# Single-residue variants of a helical minibinder against beta-phosphoglucomutase from Cytophagales

Target, beta-phosphoglucomutase from Cytophagales: MSKTIKIPQGIQGLIFDMDGTLADTMPTHYLAWKKTLASVGYDFTEEEFYSLAGMSTERILEKIGKEHNIEMDVPKLADLKEKEYLQLIDDVKPIEPVFKIAEANYGKMPMAIGTGNIDELIEHTLTSLGVYHWFDVKVGADQVENPKPDPETFLQCAIRMGVEPRFCLVFEDGDPGIQAARAAGMKVIDVREYL

Starting binder, 93 residues: RRRRRRSRSERREERTERFEELLIEFLRRRIERHPDVVLRVLREAGLDVHDADDVDELALSELMAGFAELLREMSDEDREEFREASREYRRRR

The predicted pose of the binder on its target:
């Protein structure tokens, strides 16, 4: 098994998921979720959290509520999760194997962020890493009607970059995002294979 | 043409409406500049489009599918023009 991420021939644009792919924010996100869902009596496990990585906050709340018959005030709980996250967040660190790919290709082809996270946290996270300006295109939950696993997030990235989906390469660490990339007609690297 | 169709986009969420407006504006302009090629590509993508005004009737998913297909026909200069417009549209916030 190769330990080095290789970009396939013919790729003309790179699309990066943010949390757990470019930025090591997943432990903080899990803690925010655990606190939020405890308020409705649900014991959210770390294993469950990682299985849902890449989905928007609202979709996660809807899925858990539906599957476990919990009445969810989705807007209120989404706000609470955000507040919990902001209270817990410190300096963000890059995920080095992916960060090095973005660094090596900055200025060589279009690059985008395609995330289930909201615009405020995209700005905060990328600014903390010093790389906000690397990505001409940043598409988050606030900008789409249908979050991952729907292809909309990544299709918007490709469209705004002016790159055909078949020439886009997506970096993802979660099954919903991998499904979204494939549904968008794009190549995808599951970064978990390289960590 | 049916001018009332523009009021349908006013009922959408503000942030989705911004991207939708960008796509509609660009697609209409592309149809006006190169109607035969652009309309063919959009119809090959399965869209019911016969002139620029029909673009207002398309759902966001249809607009994106049509635009993605048009990327195959666009020059590097056309693609850069759209990227620039997209960056500027986002900056207006």
């Amino acid at each position: 098994m190769s330990k080095t991420i290789k970009i396939p021939q013919g790729i003309q644009g790179l699309i990066f998921d943010m949390d757990g792919t470019l930025a090591d924010t997943m432990p903080t996100h899990y803690l925010a979720w655990k606190k939020t869902l405890a308020s409705v009596g649900y014991d959210f496990t770390e294993e469950e959290f990682y299985s849902l990585a890449g989905m928007s906050t609202e979709r996660i709340l809807e899925k858990i509520g539906k599957e476990h018959n919990i009445e969810m005030d989705v807007p209120k709980l989404a706000d609470l999760k955000e507040k919990e996250y902001l209270q817990l967040i410190d300096d963000v660190k890059p995920i080095e194997p992916v960060f090095k790919i973005a660094e090596a290709n900055y200025g060589k082809m279009p690059m985008a962020i395609g995330t289930g996270n909201i615009d405020e946290l995209i700005e905060h996270t990328l600014t903390s890493l010093g790389v906000y300006h690397w990505f001409d295109v940043k598409v988050g939950a606030d900008q789409v009607e249908n979050p991952k696993p729907d292809p909309e997030t990544f299709l918007q990235c490709a469209i705004r970059m002016g790159v055909e989906p078949r020439f886009c390469l997506v970096f993802e660490d979660g099954d919903p995002g991998i499904q979204a990339a494939r549904a968008a007609g794009m190549k995808v690297i599951d970064v978990r294979e390289y960590l | 043409r049916r001018r009332r169709r523009r009021s349908r986009s006013e009922r959408r969420e503000e942030r989705t409406e911004r991207f939708e407006e960008l796509l509609i504006e660009f697609l209409r302009r592309r149809i006006e500049r190169h109607p035969d090629v652009v309309l063919r590509v959009l119809r090959e993508a399965g869209l019911d489009v016969h002139d620029a005004d029909d673009v207002d009737e398309l759902a966001l998913s249809e607009l994106m599918a049509g635009f993605a297909e048009l990327l195959r026909e666009m020059s590097d200069e056309d693609r850069e023009e759209f990227r620039e417009a997209s960056r500027e549209y986002r900056r207006r916030r």

All structures, contacts and binding outcomes reported here were computed, the outcomes being inferred from how the predicted interfaces scored; nothing was measured.

1. The first variant carried F19Y, with the starting design as the reference (the best design so far, against which each variant was compared). Phe19 lies in helix 1 of the binder and packed against Gln156, Ile159 and Arg160 of the target. When it came to F19Y, predicted binding to the target got worse, and the starting design remained the reference. Tyr19 still lay against target Gln156 and Arg160 but no longer packed on Ile159. The likely reason is that the added hydroxyl made the ring more polar beside an apolar residue.

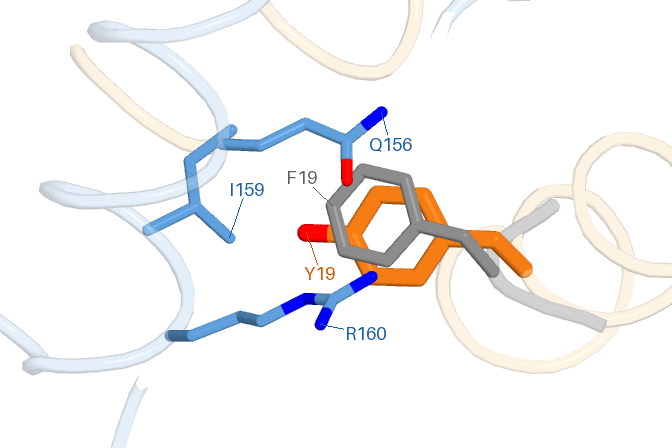
Close-up of F19Y, with the old side chain in gray, the new one in orange and target residues Gln156, Ile159 and Arg160 in blue. Throughout, dashed lines are the polar contacts of just the one model drawn; only those that persist from model to model count as bonds in the text.

2. The next mutation was R79Y, in helix 5 of the binder. Arg79 formed a salt bridge with target Glu164. Here R79Y lowered predicted binding by a wide margin, and the reference was unchanged. The model gave no trustworthy placement for this variant, so no new contacts could be read. Tyrosine is aromatic but carries no positive charge, so the loss of the charge pairing with Glu164 probably contributed.

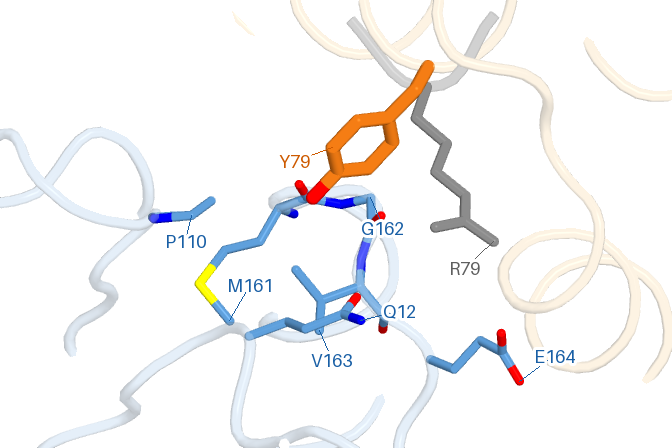
Close-up of R79Y, the variant laid onto the earlier design's pose, with target residues Gln12, Pro110, Met161, Gly162, Val163 and Glu164.

3. M64D changed a residue in helix 4 of the binder. Met64 packed against Glu152 and Ile159 of the target, one acidic and one apolar. When M64D was introduced into the reference, predicted binding declined sharply, and the mutation was not kept. Again the binder could not be placed with confidence. A negative charge would be expected to suit neither neighbor: it repels Glu152 and offers Ile159 no apolar surface.

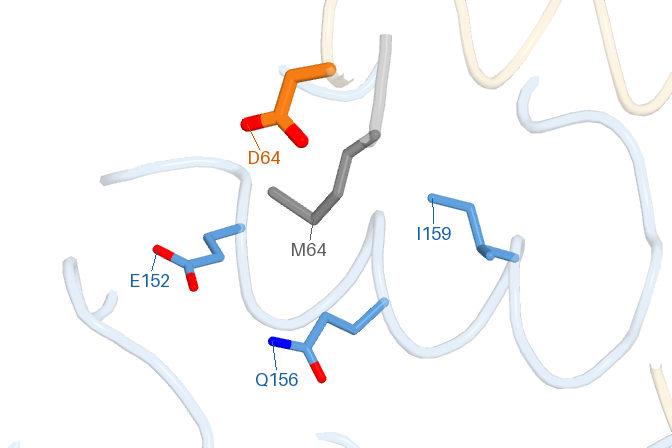
Close-up of M64D, the variant laid onto the earlier design's pose, with target residues Glu152, Gln156 and Ile159.

4. R83N replaced a helix 5 arginine of the binder. The side chain of Arg83 hydrogen-bonded to the backbone of target Met161 and also packed on that residue. Set against the reference, R83N was predicted to be much worse, so Arg83 was retained. No reliable interface emerged from which to read the contacts of Asn83. Asparagine can still hydrogen-bond, but it is much shorter than arginine and probably could not replace both the reach and the packing.

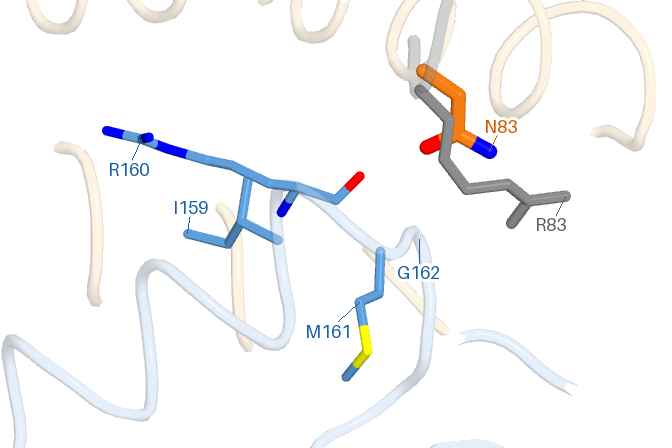
Close-up of R83N, with target residues Ile159, Arg160, Met161 and Gly162.

5. R90Q was made near the end of helix 5 of the binder. Arg90 sat close to target Arg160, placing two positive charges near each other. By prediction, R90Q rendered the binder more potent at binding the target, and this variant became the new reference. The Gln90 side chain hydrogen-bonded to the backbone of target Asp136 and Lys138, packed on Lys138 and hydrogen-bonded to Arg160. Elsewhere, binder Arg8 gained a salt bridge with target Glu82. The gain probably came from replacing a like-charge clash with a neutral, polar side chain.

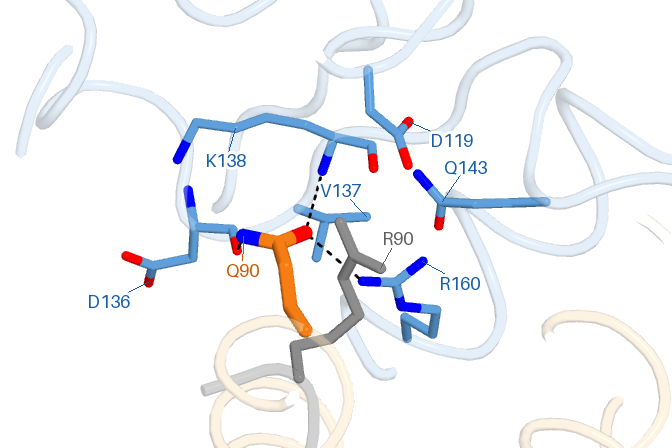
Close-up of R90Q, with target residues Asp119, Asp136, Val137, Lys138, Gln143 and Arg160.

6. F67L was tested in the reference now carrying Gln90. Phe67, in helix 4 of the binder, packed on target Ile159. The affinity of variant F67L was predicted to have decreased relative to the reference, and Phe67 was kept. Leu67 still packed on Ile159, so the list of contacts alone does not explain the loss. Leucine is apolar too, but it is smaller and lacks the aromatic ring, which may have left the contact less well filled.

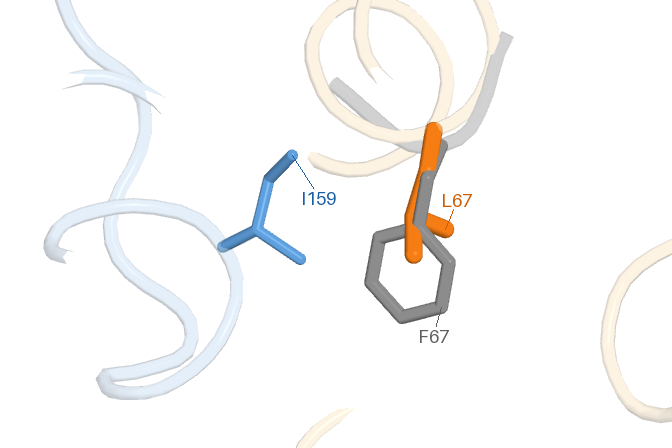
Close-up of F67L, with target residue Ile159.

7. F19Y was then repeated in the reference with Gln90. In this background, binder Phe19 packed on Gln156 and Arg160 of the target. When it came to F19Y this time, predicted binding got much worse, and Phe19 stayed. Tyr19 touched the same two target residues, while binder Ser86 lost its hydrogen bond to target Arg160. As before, the extra polarity of tyrosine is the plainest candidate cause, though the contacts do not show why the penalty was larger here.

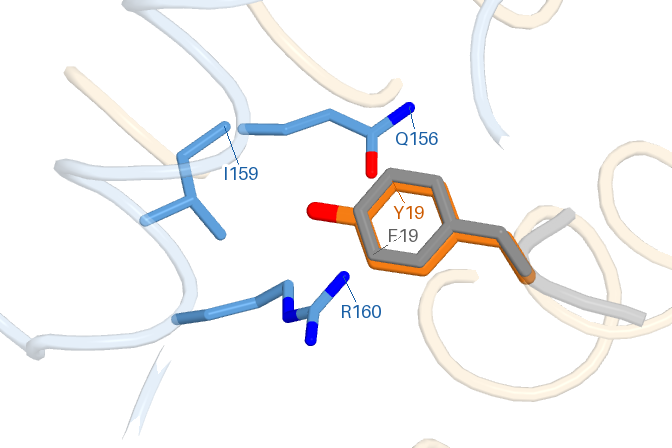
Close-up of F19Y in the background carrying Gln90, with target residues Gln156, Ile159 and Arg160.

8. Q90W returned to the helix 5 position already changed once. Gln90 of the binder hydrogen-bonded to the backbone of target Asp136 and Lys138 and to Arg160, and packed on Lys138. Here Q90W lowered predicted binding, so Gln90 was carried forward. Trp90 packed only on target Arg160. Binder Phe19 gained packing on Ile159, but Ser86 lost both its hydrogen bond to and its packing on Arg160, and Arg79 lost a hydrogen bond to the backbone of Gly162. Tryptophan is large and mostly apolar, and probably could not replace glutamine's polar contacts.

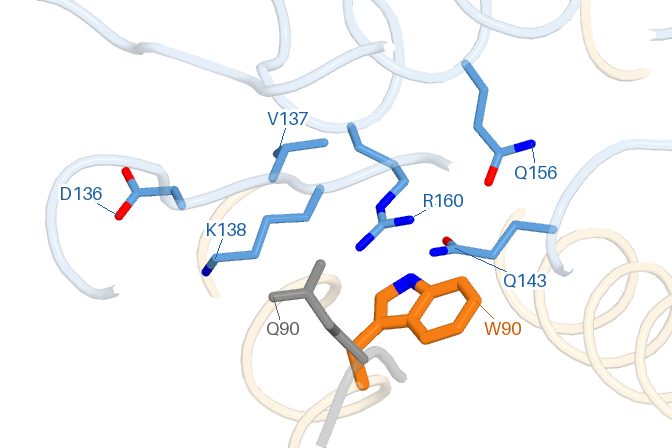
Close-up of Q90W, with target residues Asp136, Val137, Lys138, Gln143, Gln156 and Arg160.

9. F82N altered an aromatic residue in helix 5 of the binder. Phe82 packed on Ile159 and Arg160 of the target. When F82N was introduced into the reference, predicted binding declined steeply, and the mutation was dropped. The variant had no dependable pose, so its contacts are unknown. Asparagine is small and polar, and it probably made a poor substitute for an aromatic ring against Ile159.

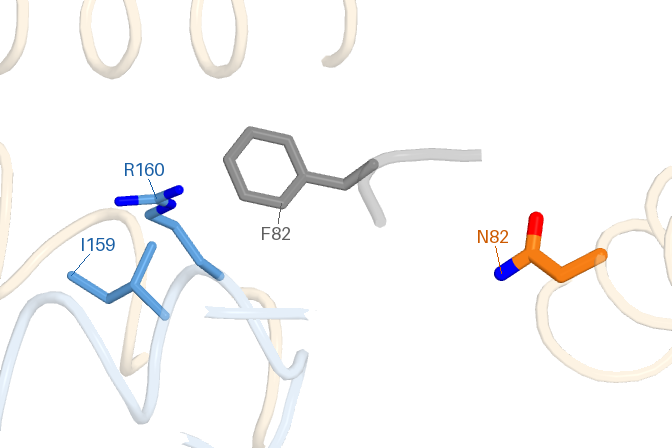
Close-up of F82N, the variant laid onto the earlier design's pose, with target residues Ile159 and Arg160.

10. L60Y changed a helix 4 residue at the margin of the interface. Leu60 of the binder made only slight contact with target Glu152. Compared with the reference, L60Y was predicted to be equivalent, and it was not carried forward. Tyr60 packed instead on target Glu145, and binder Gln90 gained packing on Val137. The larger side chain found a new neighbor, but an exposed acidic residue probably offers an aromatic ring little.

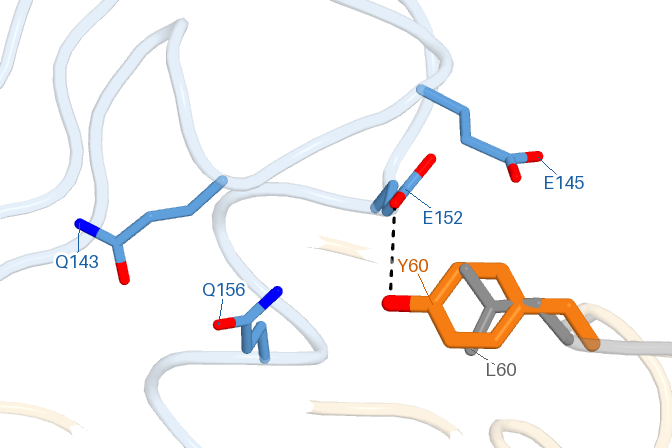
Close-up of L60Y, with target residues Gln143, Glu145, Glu152 and Gln156.

11. R8D reversed the charge near the start of helix 1 of the binder. Arg8 formed salt bridges with Glu58 and Glu82 of the target and packed on Ile118. R8D was predicted to render the binder neither more nor less potent at binding the target, and the reference kept Arg8. Asp8 had no lasting contact with the target, and binder Arg79 lost a hydrogen bond to the backbone of Gly162. The contacts do not explain this result, although it suggests that the salt bridges of Arg8 contributed little overall.

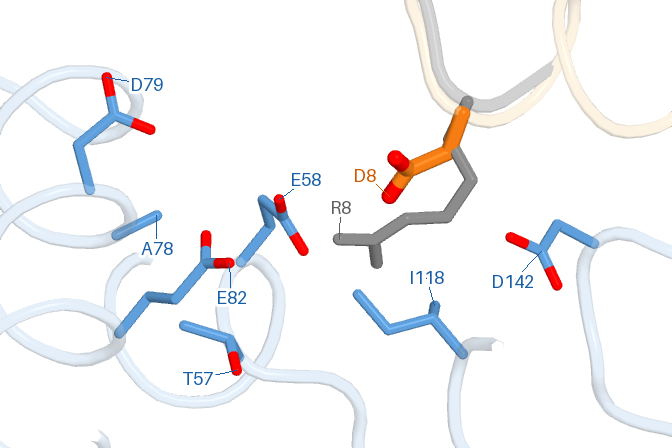
Close-up of R8D, with target residues Thr57, Glu58, Ala78, Asp79, Glu82, Ile118 and Asp142.

12. R8F was made at the same position. It replaced the same Arg8, with its salt bridges to target Glu58 and Glu82 and its packing on Ile118. The affinity of variant R8F was predicted to have increased relative to the reference, and it became the new reference, carrying both Phe8 and Gln90. Phe8 packed on Ile118, Ala141 and Asp142 of the target. Binder Thr16 gained packing on Val144 and Arg72 a salt bridge with Glu164, while Arg15 lost its packing on Asp142. An apolar ring probably suits Ile118 and Ala141 better than a charged side chain does.

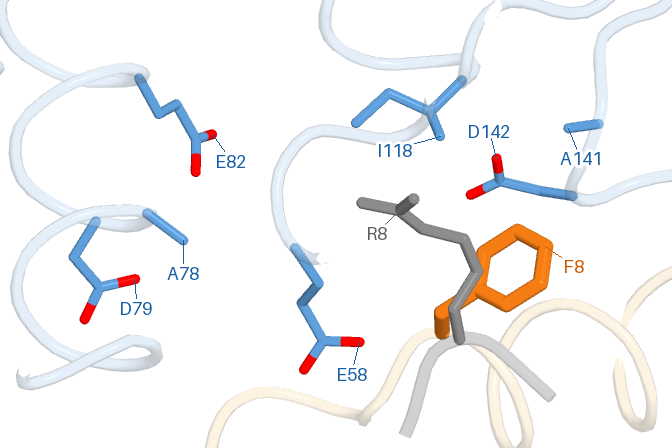
Close-up of R8F, with target residues Glu58, Ala78, Asp79, Glu82, Ile118, Ala141 and Asp142.

13. T16F placed a second new aromatic residue in helix 1 of the binder. Thr16 packed on target Val144. When it came to T16F, predicted binding got worse, and Thr16 was kept. Phe16 made no steady contact with the target. Binder Arg93 gained a salt bridge with Asp119 and packing on Gln143, but Leu60 lost its contact with Glu145 and Met64 its contact with Gln156; Arg15 also moved away from the like charge of Arg160. Phenylalanine is much bulkier than threonine, and probably did not fit in the same space.

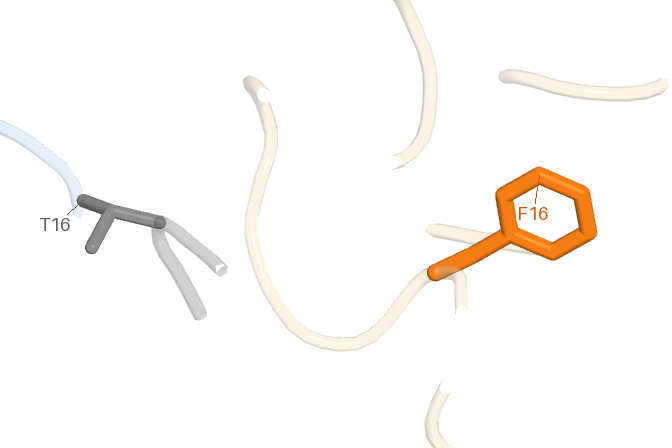
Close-up of T16F, the old binder laid onto the new pose, with no target residue close enough to be drawn.

14. M64V revisited the helix 4 methionine of the binder. In this reference, Met64 packed on Glu152, Leu155, Gln156 and Ile159 of the target. Here M64V lowered predicted binding severely, and Met64 was retained. Val64 kept only the contact with Leu155. Binder Arg12 gained hydrogen bonds to the backbone of Val144 and Glu145 but lost its packing on Val144, Arg11 lost its salt bridge with Asp142, and Arg15 no longer sat near Arg160. Valine is apolar but shorter, which probably cost it most of methionine's contacts.

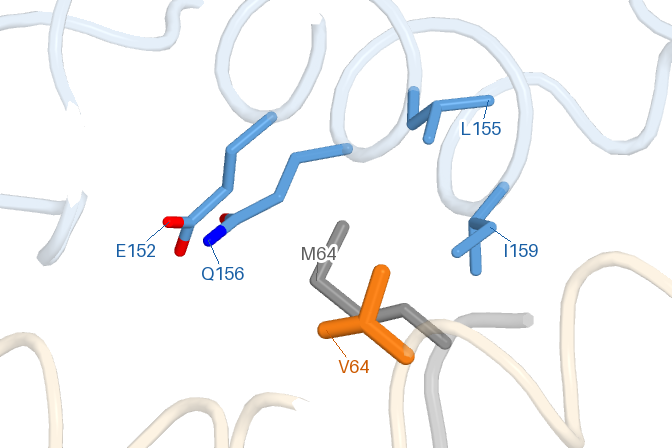
Close-up of M64V, with target residues Glu152, Leu155, Gln156 and Ile159.

15. R72A removed a charged side chain from helix 4 of the binder. Arg72 packed on and formed a salt bridge with target Glu164, but also lay near the like charge of Arg166. When R72A was introduced into the reference, predicted binding held steady, and Arg72 stayed in the reference. Ala72 made only marginal contact with Glu164. One possible reading is that the attraction to Glu164 had been largely offset by repulsion from Arg166.

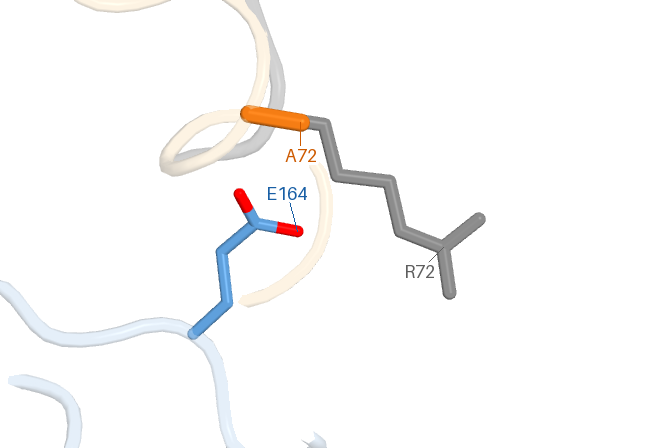
Close-up of R72A, with target residue Glu164.

16. M64F put an aromatic ring at the helix 4 position of Met64, which packed on target Glu152, Leu155, Gln156 and Ile159. Set against the reference, M64F was predicted to be far worse, and Met64 was kept. Phe64 still packed on Glu152, Gln156 and Ile159 but lost Leu155. Binder Phe8 lost its packing on Asp142, and Arg15 its proximity to Arg160. Since phenylalanine is apolar and large, hydrophobicity alone evidently does not satisfy this position; the rigid ring may fit less well than methionine's flexible chain.

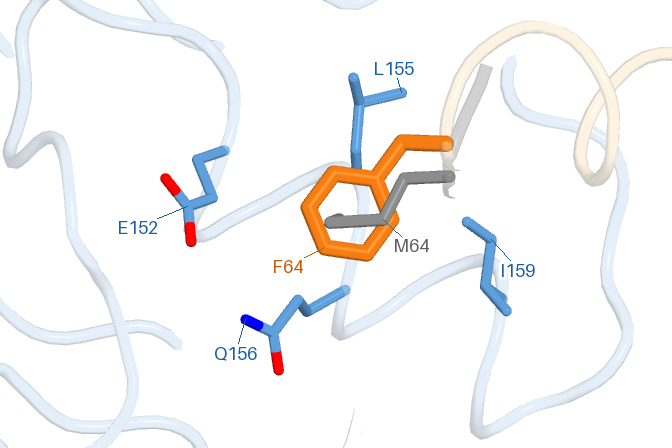
Close-up of M64F, with target residues Glu152, Leu155, Gln156 and Ile159.

The best design overall was therefore the starting binder with R90Q and R8F, predicted to bind far better than the start.

Final binder: RRRRRRSFSERREERTERFEELLIEFLRRRIERHPDVVLRVLREAGLDVHDADDVDELALSELMAGFAELLREMSDEDREEFREASREYQRRR

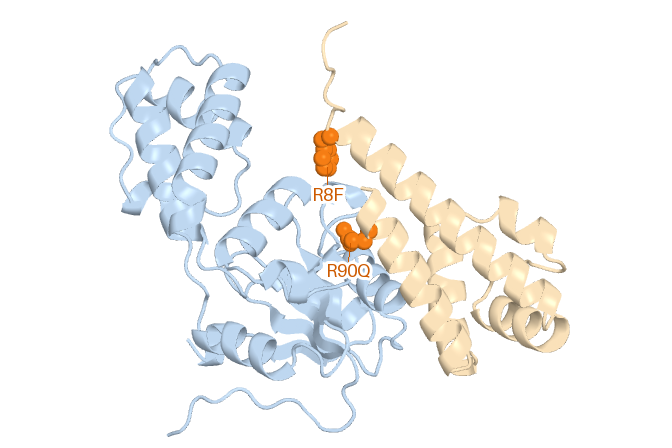
The whole final complex, with the target in pale blue, the binder in pale orange and the side chains that differ from the start as orange spheres.

Taken together, the predictions favor a binder that covers the apolar patch around target Ile159 with closely fitted side chains. Position 19 favored phenylalanine over tyrosine in both backgrounds, and position 67 favored phenylalanine over leucine. Position 82 favored phenylalanine over asparagine, the only alternative tried. Position 64 was the most exacting: aspartate, valine and phenylalanine were all predicted to be far worse than methionine, so a long, flexible, apolar side chain appears to be needed there.

Around this patch, polar contacts mattered selectively. Arg83, which reaches the backbone of target Met161, and Arg79, which pairs with Glu164, should be kept, although each was tested with one replacement only. Arg72 pairs with the same Glu164 yet appeared dispensable. Position 90, beside target Arg160, favored a neutral, hydrogen-bonding glutamine over both arginine and tryptophan. Position 8 favored phenylalanine against Ile118 and Ala141, with arginine and aspartate about equal to each other. Position 16 favored the small threonine over phenylalanine, and position 60 accepted leucine or tyrosine alike.

What to avoid, on these predictions, is a positive charge at position 90 near Arg160, added polarity or lost bulk against Ile159, and large rings where the space is already filled. A visible salt bridge is no guarantee of a contribution, as positions 8 and 72 suggest. Other contacts in the final model, such as the salt bridge between binder Arg87 and target Asp136, were never tested by mutation, so their importance remains open.